Residue replacements in an antibody Fv modelled against ribosomal protein bS6

The starting design is an antibody Fv that lies along a strand of its target, small ribosomal subunit protein bS6 from a Spirochaetota bacterium. Binding changes and structures alike come from computation, not experiment.

Target: MNKYELIVILRPSDKLESLKEKVREILKKNQVVIESDDPWGIRSLAYTIDRANDGYYEYFIAQINPTAVSNIIAEFRLQPDILRYLFVKLPTLSKTA

Starting design: VH: EVQLVESGGGLVQPGGSLRLSCAASGFDLSDVSMNWVRQAPGKGLEWVSYISESGKKIYYADSVKGRFTISRDNAKNSLYLQMNSLRAEDTAVYYCARGMEYEFAGSPEYTLDYWGQGTLVTVSS VL: DIVMTQSPLSLPVTPGEPASISCRSSQSLLNSDGYSLLDWYLQKPGQSPQLLIYLGEFRFSGVPDRFSGSGSGTDFTLKISRVEAEDVGVYYCMQSLGLPTFGQGTRLEIK

In silico complex, binder last:
Amino acid sequence: MNKYELIVILRPSDKLESLKEKVREILKKNQVVIESDDPWGIRSLAYTIDRANDGYYEYFIAQINPTAVSNIIAEFRLQPDILRYLFVKLPTLSKTA
Amino acid sequence: EVQLVESGGGLVQPGGSLRLSCAASGFDLSDVSMNWVRQAPGKGLEWVSYISESGKKIYYADSVKGRFTISRDNAKNSLYLQMNSLRAEDTAVYYCARGMEYEFAGSPEYTLDYWGQGTLVTVSS
Amino acid sequence: DIVMTQSPLSLPVTPGEPASISCRSSQSLLNSDGYSLLDWYLQKPGQSPQLLIYLGEFRFSGVPDRFSGSGSGTDFTLKISRVEAEDVGVYYCMQSLGLPTFGQGTRLEIK
Repeated sequence: MNKYELIVILRPSDKLESLKEKVREILKKNQVVIESDDPWGIRSLAYTIDRANDGYYEYFIAQINPTAVSNIIAEFRLQPDILRYLFVKLPTLSKTA
Repeated sequence: EVQLVESGGGLVQPGGSLRLSCAASGFDLSDVSMNWVRQAPGKGLEWVSYISESGKKIYYADSVKGRFTISRDNAKNSLYLQMNSLRAEDTAVYYCARGMEYEFAGSPEYTLDYWGQGTLVTVSS
Repeated sequence: DIVMTQSPLSLPVTPGEPASISCRSSQSLLNSDGYSLLDWYLQKPGQSPQLLIYLGEFRFSGVPDRFSGSGSGTDFTLKISRVEAEDVGVYYCMQSLGLPTFGQGTRLEIK
């Protein structure tokens, strides 16, 4: 298990709430342990993505098996309304040089 | 608290050698890739070298290839840059910088999230 | 080599006003996943560089929300919605699609 910041950007449509649930379903299916969940809400995108100018941003801090990351990415790619996703590995804390 | 501290800079004659060290604290160096970036006095930034977390992928800027060697000692939580055959144009402040690890298909991570304070290398007759 | 070109090279700004810095690459920075491999750094006077924005759009931890990145492919913009005195320094863009290269820098100064 490694600690990750997971950033997802979802299309802000009438299906947004079901898409949030789908994201959590995919994470649970891959045994992700969510430590924190910070919904930043709808924001302007840095550029147009698939004709969207806004996106719903949600930030997770989570424990994820590194072998599961590729599976999660593959499942996210099957969801066209998941506009962006990014896994940032957080290094192990507290090392004295 | 994430810290990176460079040392080993100084005055050296052209053709000489110098070894820079970068001591990391607040994180495990074995978890991340590391970079050296330099800045000549009054000039912009120039990327110098990269080493992956395992040490198996190493890249250099063309300007230093064959003369500089990047290495890491994960047990000492330290990064090194061996500089040989130094030239006047190598005069710069040298920074070590931590690679931010993010995952998507096939891309090396060169985003530099934390930088050291730098160490000055002066190559002069 | 991928050449990064910044404009303007010098940017005097009145405190409280917006600022905008442009960065252009000699080729598209899009990777196969549709992310632009473009980062923004600030070097304050007498300090080492610090990361502001990564992948063209994401604010690094602790960066104030008055900083934002936009653009994709070859044309990128860093915006500061309301410039503060602490924002003084040199701003660099950097591409990481190939071996990293930096723009020449934009010096932001308070007028």

Numbering runs sequentially along each chain, without an antibody numbering scheme. Antibody residues carry the prefix VH or VL; all others are the target's.

CDR-H3 pairs backbone to backbone with target F87 and K89, while CDR-H1 follows the loop from P91 to S94. The VL loops cover the neighbouring surface around I7, Y47, R84 and L86. Each mutant is made from, and compared with, the best design so far, called the working design.

The first mutant is VH D28Q, at a CDR-H1 position whose backbone hydrogen-bonds to that of target T92. We would expect binding on par with the working design's. Glutamine keeps the bond and also rests against T92. A main-chain contact probably depends little on which of these side chains is present.

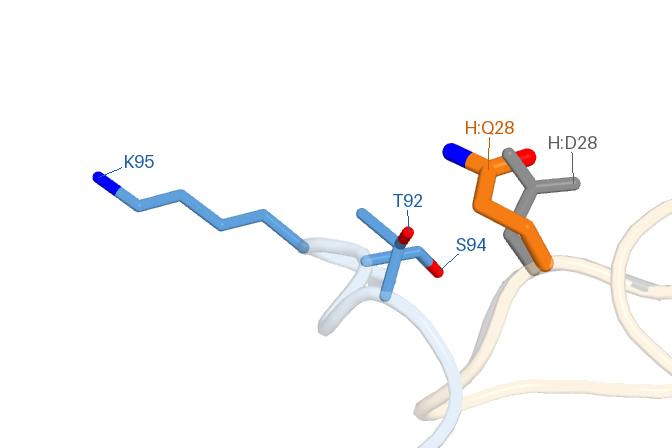
VH D28Q beside target T92, S94 and K95, with the old side chain gray, the new one orange and the target's residues blue. Throughout, dashed lines are the polar contacts of just the one model drawn; the discussion ignores those that don't recur across predictions.

VL G34K adds a side chain to a CDR-L1 glycine whose backbone hydrogen-bonds to target Y47 and R84. The mutant is predicted to perform about as well as the working design. Both bonds persist, and the lysine finds no partner of its own.

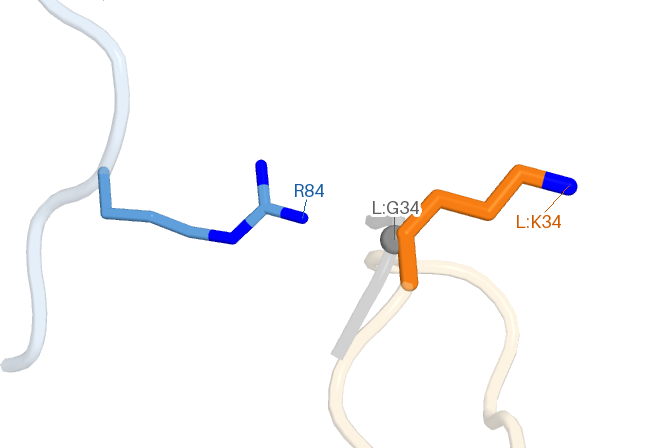
VL G34K beside target R84.

VH D28N + VL F58G alters both the backbone partner of target T92 and a CDR-L2 ring lying on I7, I9 and L86. Incorporating the pair is predicted to reduce affinity sharply, and no reliable pose emerges. Stripping the ring from a hydrophobic patch is the likelier cause, since VH D28 tolerates glutamine, but neither replacement is tested alone.

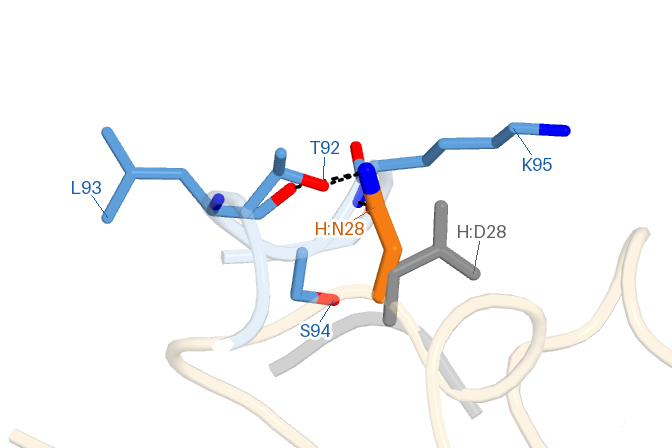
VH D28N beside target T92, L93, S94 and K95.

VL F58W puts a larger ring over the same patch of target I7, I9 and L86. With it installed, the Fv is expected to be an inferior binder. Its placement is again uncertain, so the contacts offer no explanation, though the space may simply fit phenylalanine better.

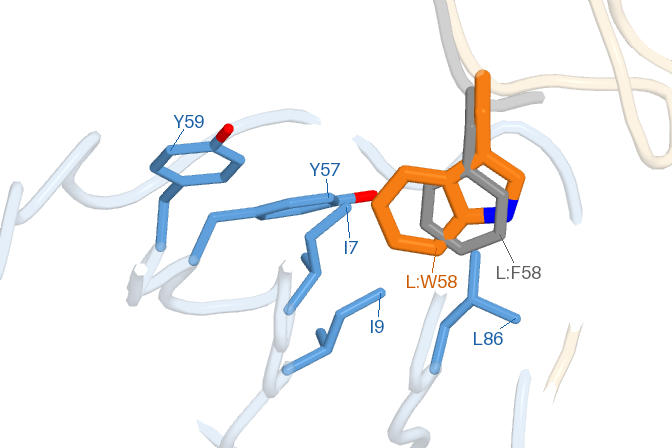
VL F58W among target I7, I9, Y57, Y59 and L86.

VH D31E lengthens a CDR-H1 acid that touches target P91 and hydrogen-bonds to the backbone and side chain of T92. We would expect stronger binding, and this mutant becomes the working design. Glutamate keeps those contacts and adds packing against T92. Its extra methylene probably lets it lie along the loop while holding the same polar partners.

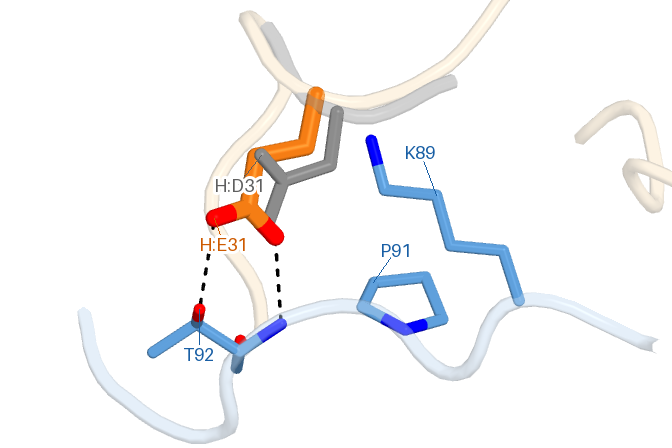
VH D31E beside target K89, P91 and T92.

VL Y54T shortens a framework tyrosine that grazes target E5, I7, L86 and V88. The mutant is predicted to perform worse than the working design. Threonine makes no lasting contact, and the hydrogen bond to target Y47 passes from VL E57 to the VL G34 backbone. The ring may fill space that a short side chain leaves empty.

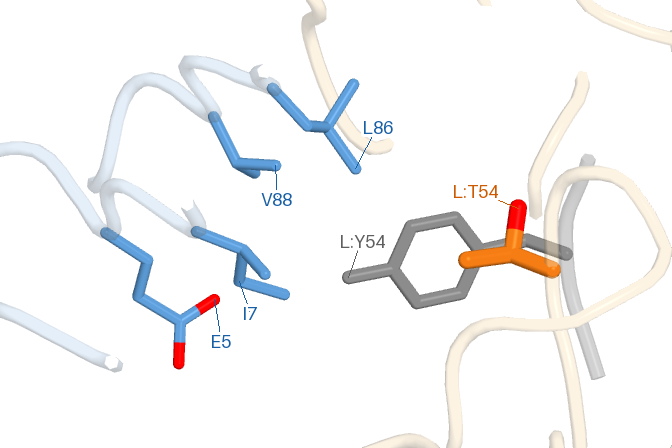
VL Y54T near target E5, I7, L86 and V88.

VH F27V replaces a CDR-H1 ring that only brushes target T92 and S94. Incorporating it is predicted to reduce affinity greatly, and the complex cannot be modelled with confidence. Such light contacts hardly explain the loss. Phenylalanine here commonly packs into the VH domain, so it may support the loop's shape.

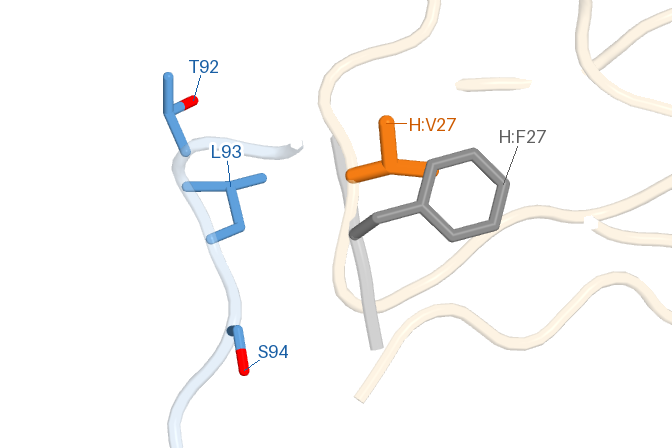
VH F27V near target T92, L93 and S94.

VL D33Q neutralizes a CDR-L1 acid that forms a salt bridge with target R77. With it installed, the Fv should be an equivalent binder by prediction. Glutamine only skims R77, suggesting that the bridge contributes little, as is common for charge pairs exposed to water.

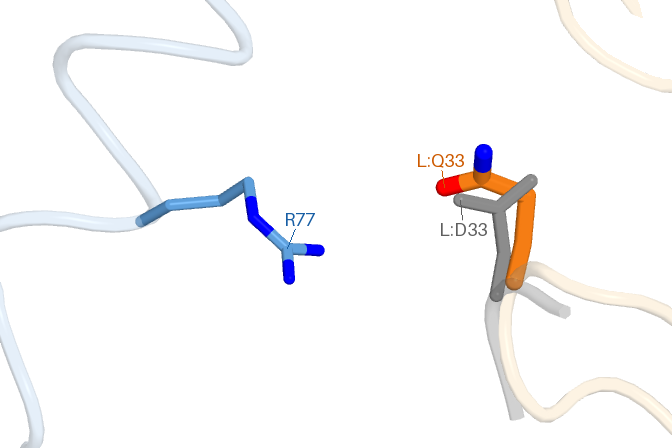
VL D33Q beside target R77.

VL Y35N removes a CDR-L1 ring that lies against target R84 and hydrogen-bonds to the Y85 backbone. We would expect binding much like the working design's. Asparagine hydrogen-bonds to R84, VL E57 gains a salt bridge to R84 while ceding Y47 to VL G34, and the VH F27 backbone bonds to S94. These polar contacts may offset the lost packing.

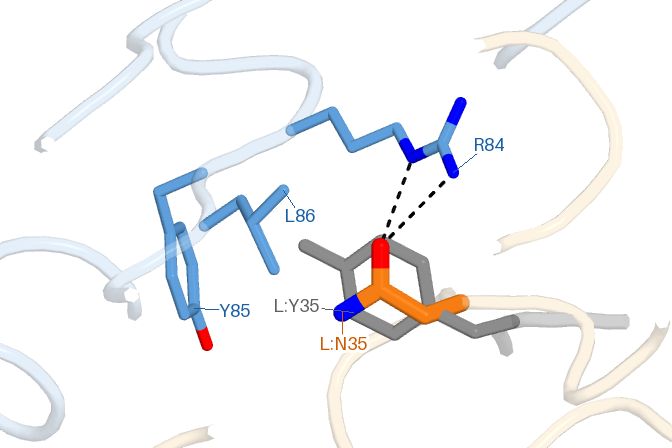
VL Y35N beside target R84, Y85 and L86.

VH E101Q changes a CDR-H3 residue that meets target K89 through packing, a salt bridge and a backbone hydrogen bond. The mutant is predicted to perform on par with the working design. Of these contacts only the backbone bond remains, and VL F58 slips off target I9. The main-chain pairing appears to matter more than the charge.

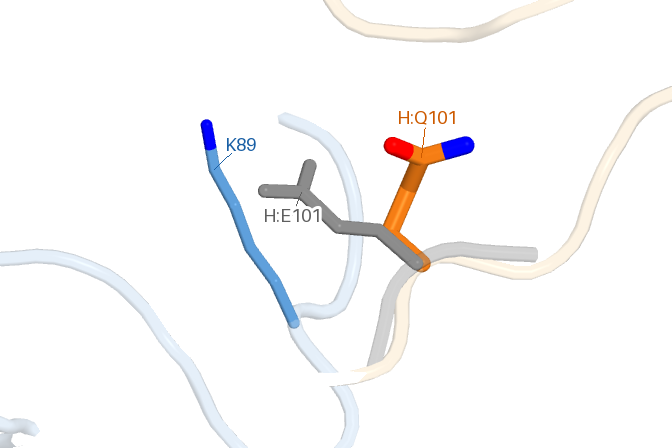
VH E101Q beside target K89.

VH E103S + VL L55Y changes a CDR-H3 glutamate, which lies on target Y4, V69 and F87, and a CDR-L2 leucine touching L86. Incorporating both is predicted to reduce affinity. Serine keeps its packing and backbone bond with F87 but no longer reaches Y4 or V69. Tyrosine still touches L86, while VL S70 loses target A46. Lost reach or added bulk could each be responsible.

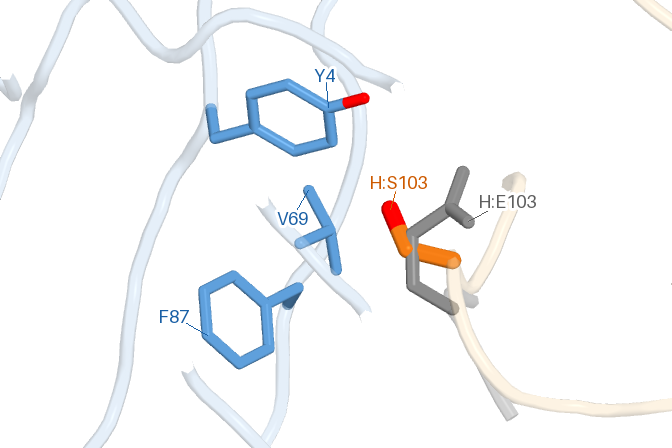
VH E103S near target Y4, V69 and F87.

VH F27Q puts a polar side chain in place of the ring at the edge of target T92 and S94. With it installed, the Fv is expected to be a far inferior binder, and no dependable pose is found. Neither valine nor glutamine substitutes for phenylalanine, which fits the idea that the ring braces CDR-H1.

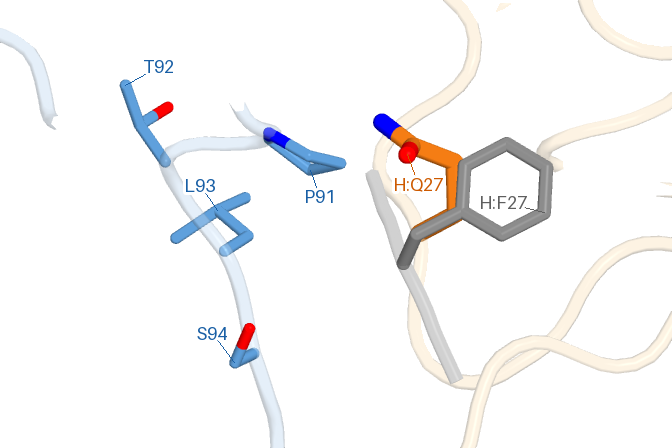
VH F27Q near target P91, T92, L93 and S94.

VH E103Y returns to the glutamate that spans target Y4, V69 and F87. We would expect binding on par with the working design's. Tyrosine loses V69 but keeps Y4, F87 and the backbone bond. The position therefore seems not to need a charge, provided the side chain offers enough packing surface.

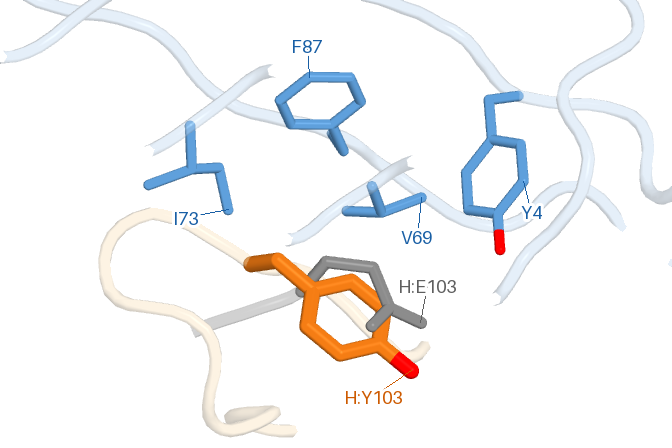
VH E103Y among target Y4, V69, I73 and F87.

VH A105E + VL Y35F changes a CDR-H3 alanine with no stable target contact and the tyrosine that meets target R84 and the Y85 backbone. The mutant is predicted to perform better, and it becomes the working design. Phenylalanine gives up the hydrogen bond but lies across R84, Y85 and L86, while the glutamate just reaches R77. Nearby, VH E101 loses its packing on K89 and VH Y102 leaves L86. Broader ring packing or attraction to R77 could explain the gain; the two are not separated.

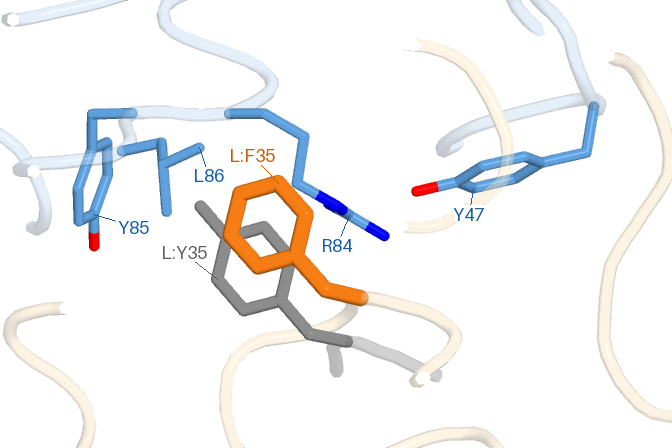
VL Y35F among target Y47, R84, Y85 and L86.

VH F104S removes a CDR-H3 ring that rests on target L86. Incorporating it is predicted to reduce affinity severely. Serine makes no sustained contact, and although VH Y102 regains L86, this evidently does not compensate. A small polar group probably leaves a gap in the hydrophobic cluster around that leucine.

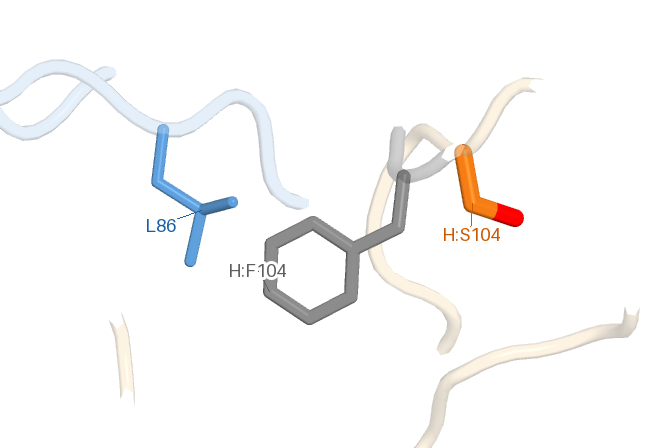
VH F104S near target L86.

VL F35K + VL E57F changes the ring over target R84, Y85 and L86, along with a CDR-L2 glutamate that touches A46 and hydrogen-bonds to Y57. With both installed, the Fv is expected to be a much poorer binder. Lysine retains only L86, and the new phenylalanine contacts I9, A46, Y47 and I49. Hydrogen bonds to target Y57, Y47, Y4 and S94 disappear, though one to T92 returns. Positive charge near R84 may be costly, as may the lost bonds, but neither replacement can be singled out. More hydrophobic contact at one site does not guarantee a better interface.

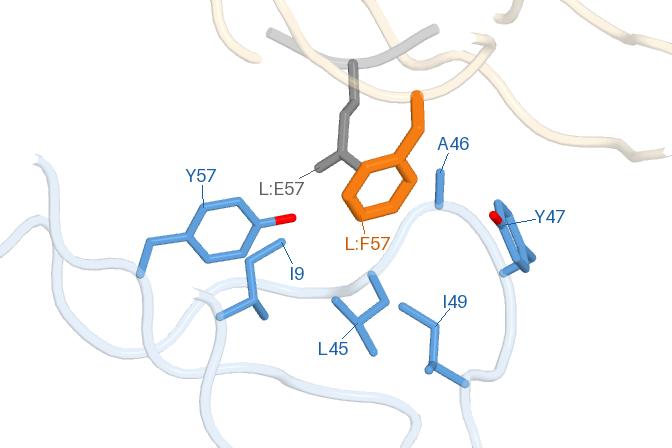
VL E57F among target I9, L45, A46, Y47, I49 and Y57.

VH L29F + VH E109D alters residues in CDR-H1 and CDR-H3, neither in regular contact with the target. We would expect stronger binding, and both are carried into the working design. The new side chains also stay clear of the target, but VH D28 recovers its backbone bond to T92. One or both may help position the loops.

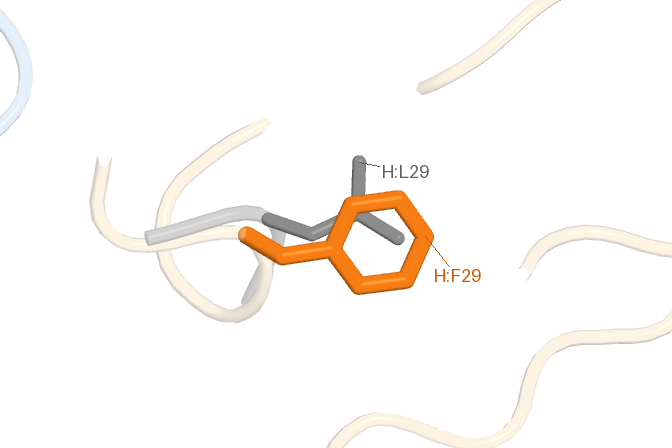
VH L29F, with no target residue close enough to be drawn.

VH S54D adds an acid at a CDR-H2 position that does not engage the target. The mutant is predicted to perform better and becomes the working design. Aspartate makes no persistent contact either, so the contacts leave this gain unexplained.

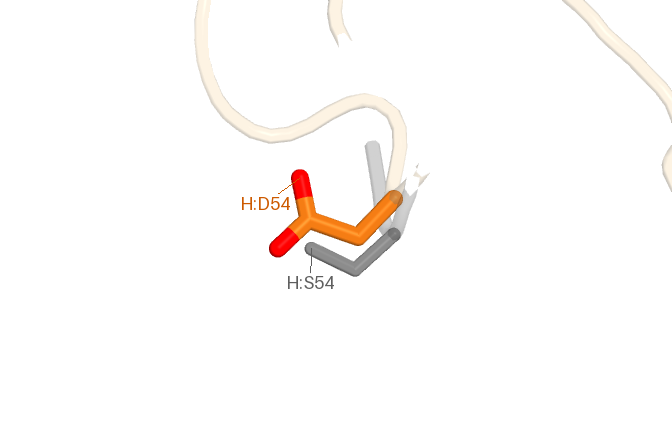
VH S54D, with no target residue close enough to be drawn.

This is the best design overall, carrying VH L29F + D31E + S54D + A105E + E109D and VL Y35F. Its interface is modelled with confidence, and it is predicted to bind far better than the starting design.

Final design: VH: EVQLVESGGGLVQPGGSLRLSCAASGFDFSEVSMNWVRQAPGKGLEWVSYISEDGKKIYYADSVKGRFTISRDNAKNSLYLQMNSLRAEDTAVYYCARGMEYEFEGSPDYTLDYWGQGTLVTVSS VL: DIVMTQSPLSLPVTPGEPASISCRSSQSLLNSDGFSLLDWYLQKPGQSPQLLIYLGEFRFSGVPDRFSGSGSGTDFTLKISRVEAEDVGVYYCMQSLGLPTFGQGTRLEIK

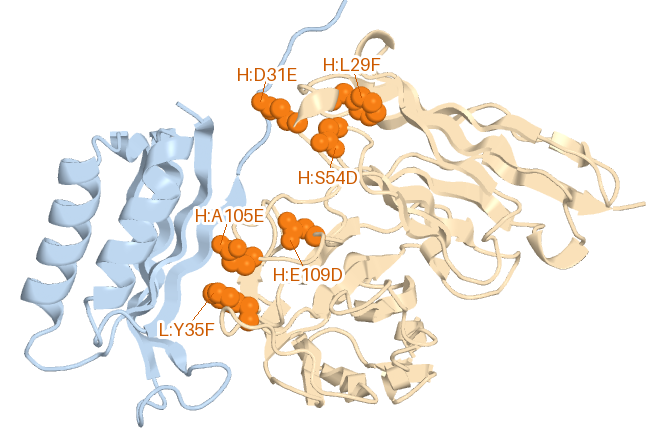
The final complex, with the target pale blue, the Fv pale orange and the side chains that differ from the start as orange spheres.

Against this target, the predictions favor backbone pairing supported by hydrophobic packing. VH E101 and VH E103 pair with target K89 and F87, while VH G26 and VH D28 pair with S94 and T92. Side chains can vary at VH 28, 101 and 103, though a large one appears safer at VH 103. At VH 31, glutamate is preferred to aspartate for reaching T92.

Target L86 is the hydrophobic centre, covered by VH F104 and VL F35, L55 and F58. The predictions favor phenylalanine at VH 104 and VL 58, tyrosine at VL 54, and phenylalanine at VH 27, probably for loop support. VL 35 accepts tyrosine, phenylalanine or asparagine. The salt bridges from VL D33 and VH E101 each appear dispensable, while replacements away from the contact surface can help.

The changes to avoid are replacing the rings at VH 27, VH 104 or VL 54 with smaller side chains, enlarging VL F58, and the combinations VH D28N + VL F58G, VH E103S + VL L55Y and VL F35K + VL E57F.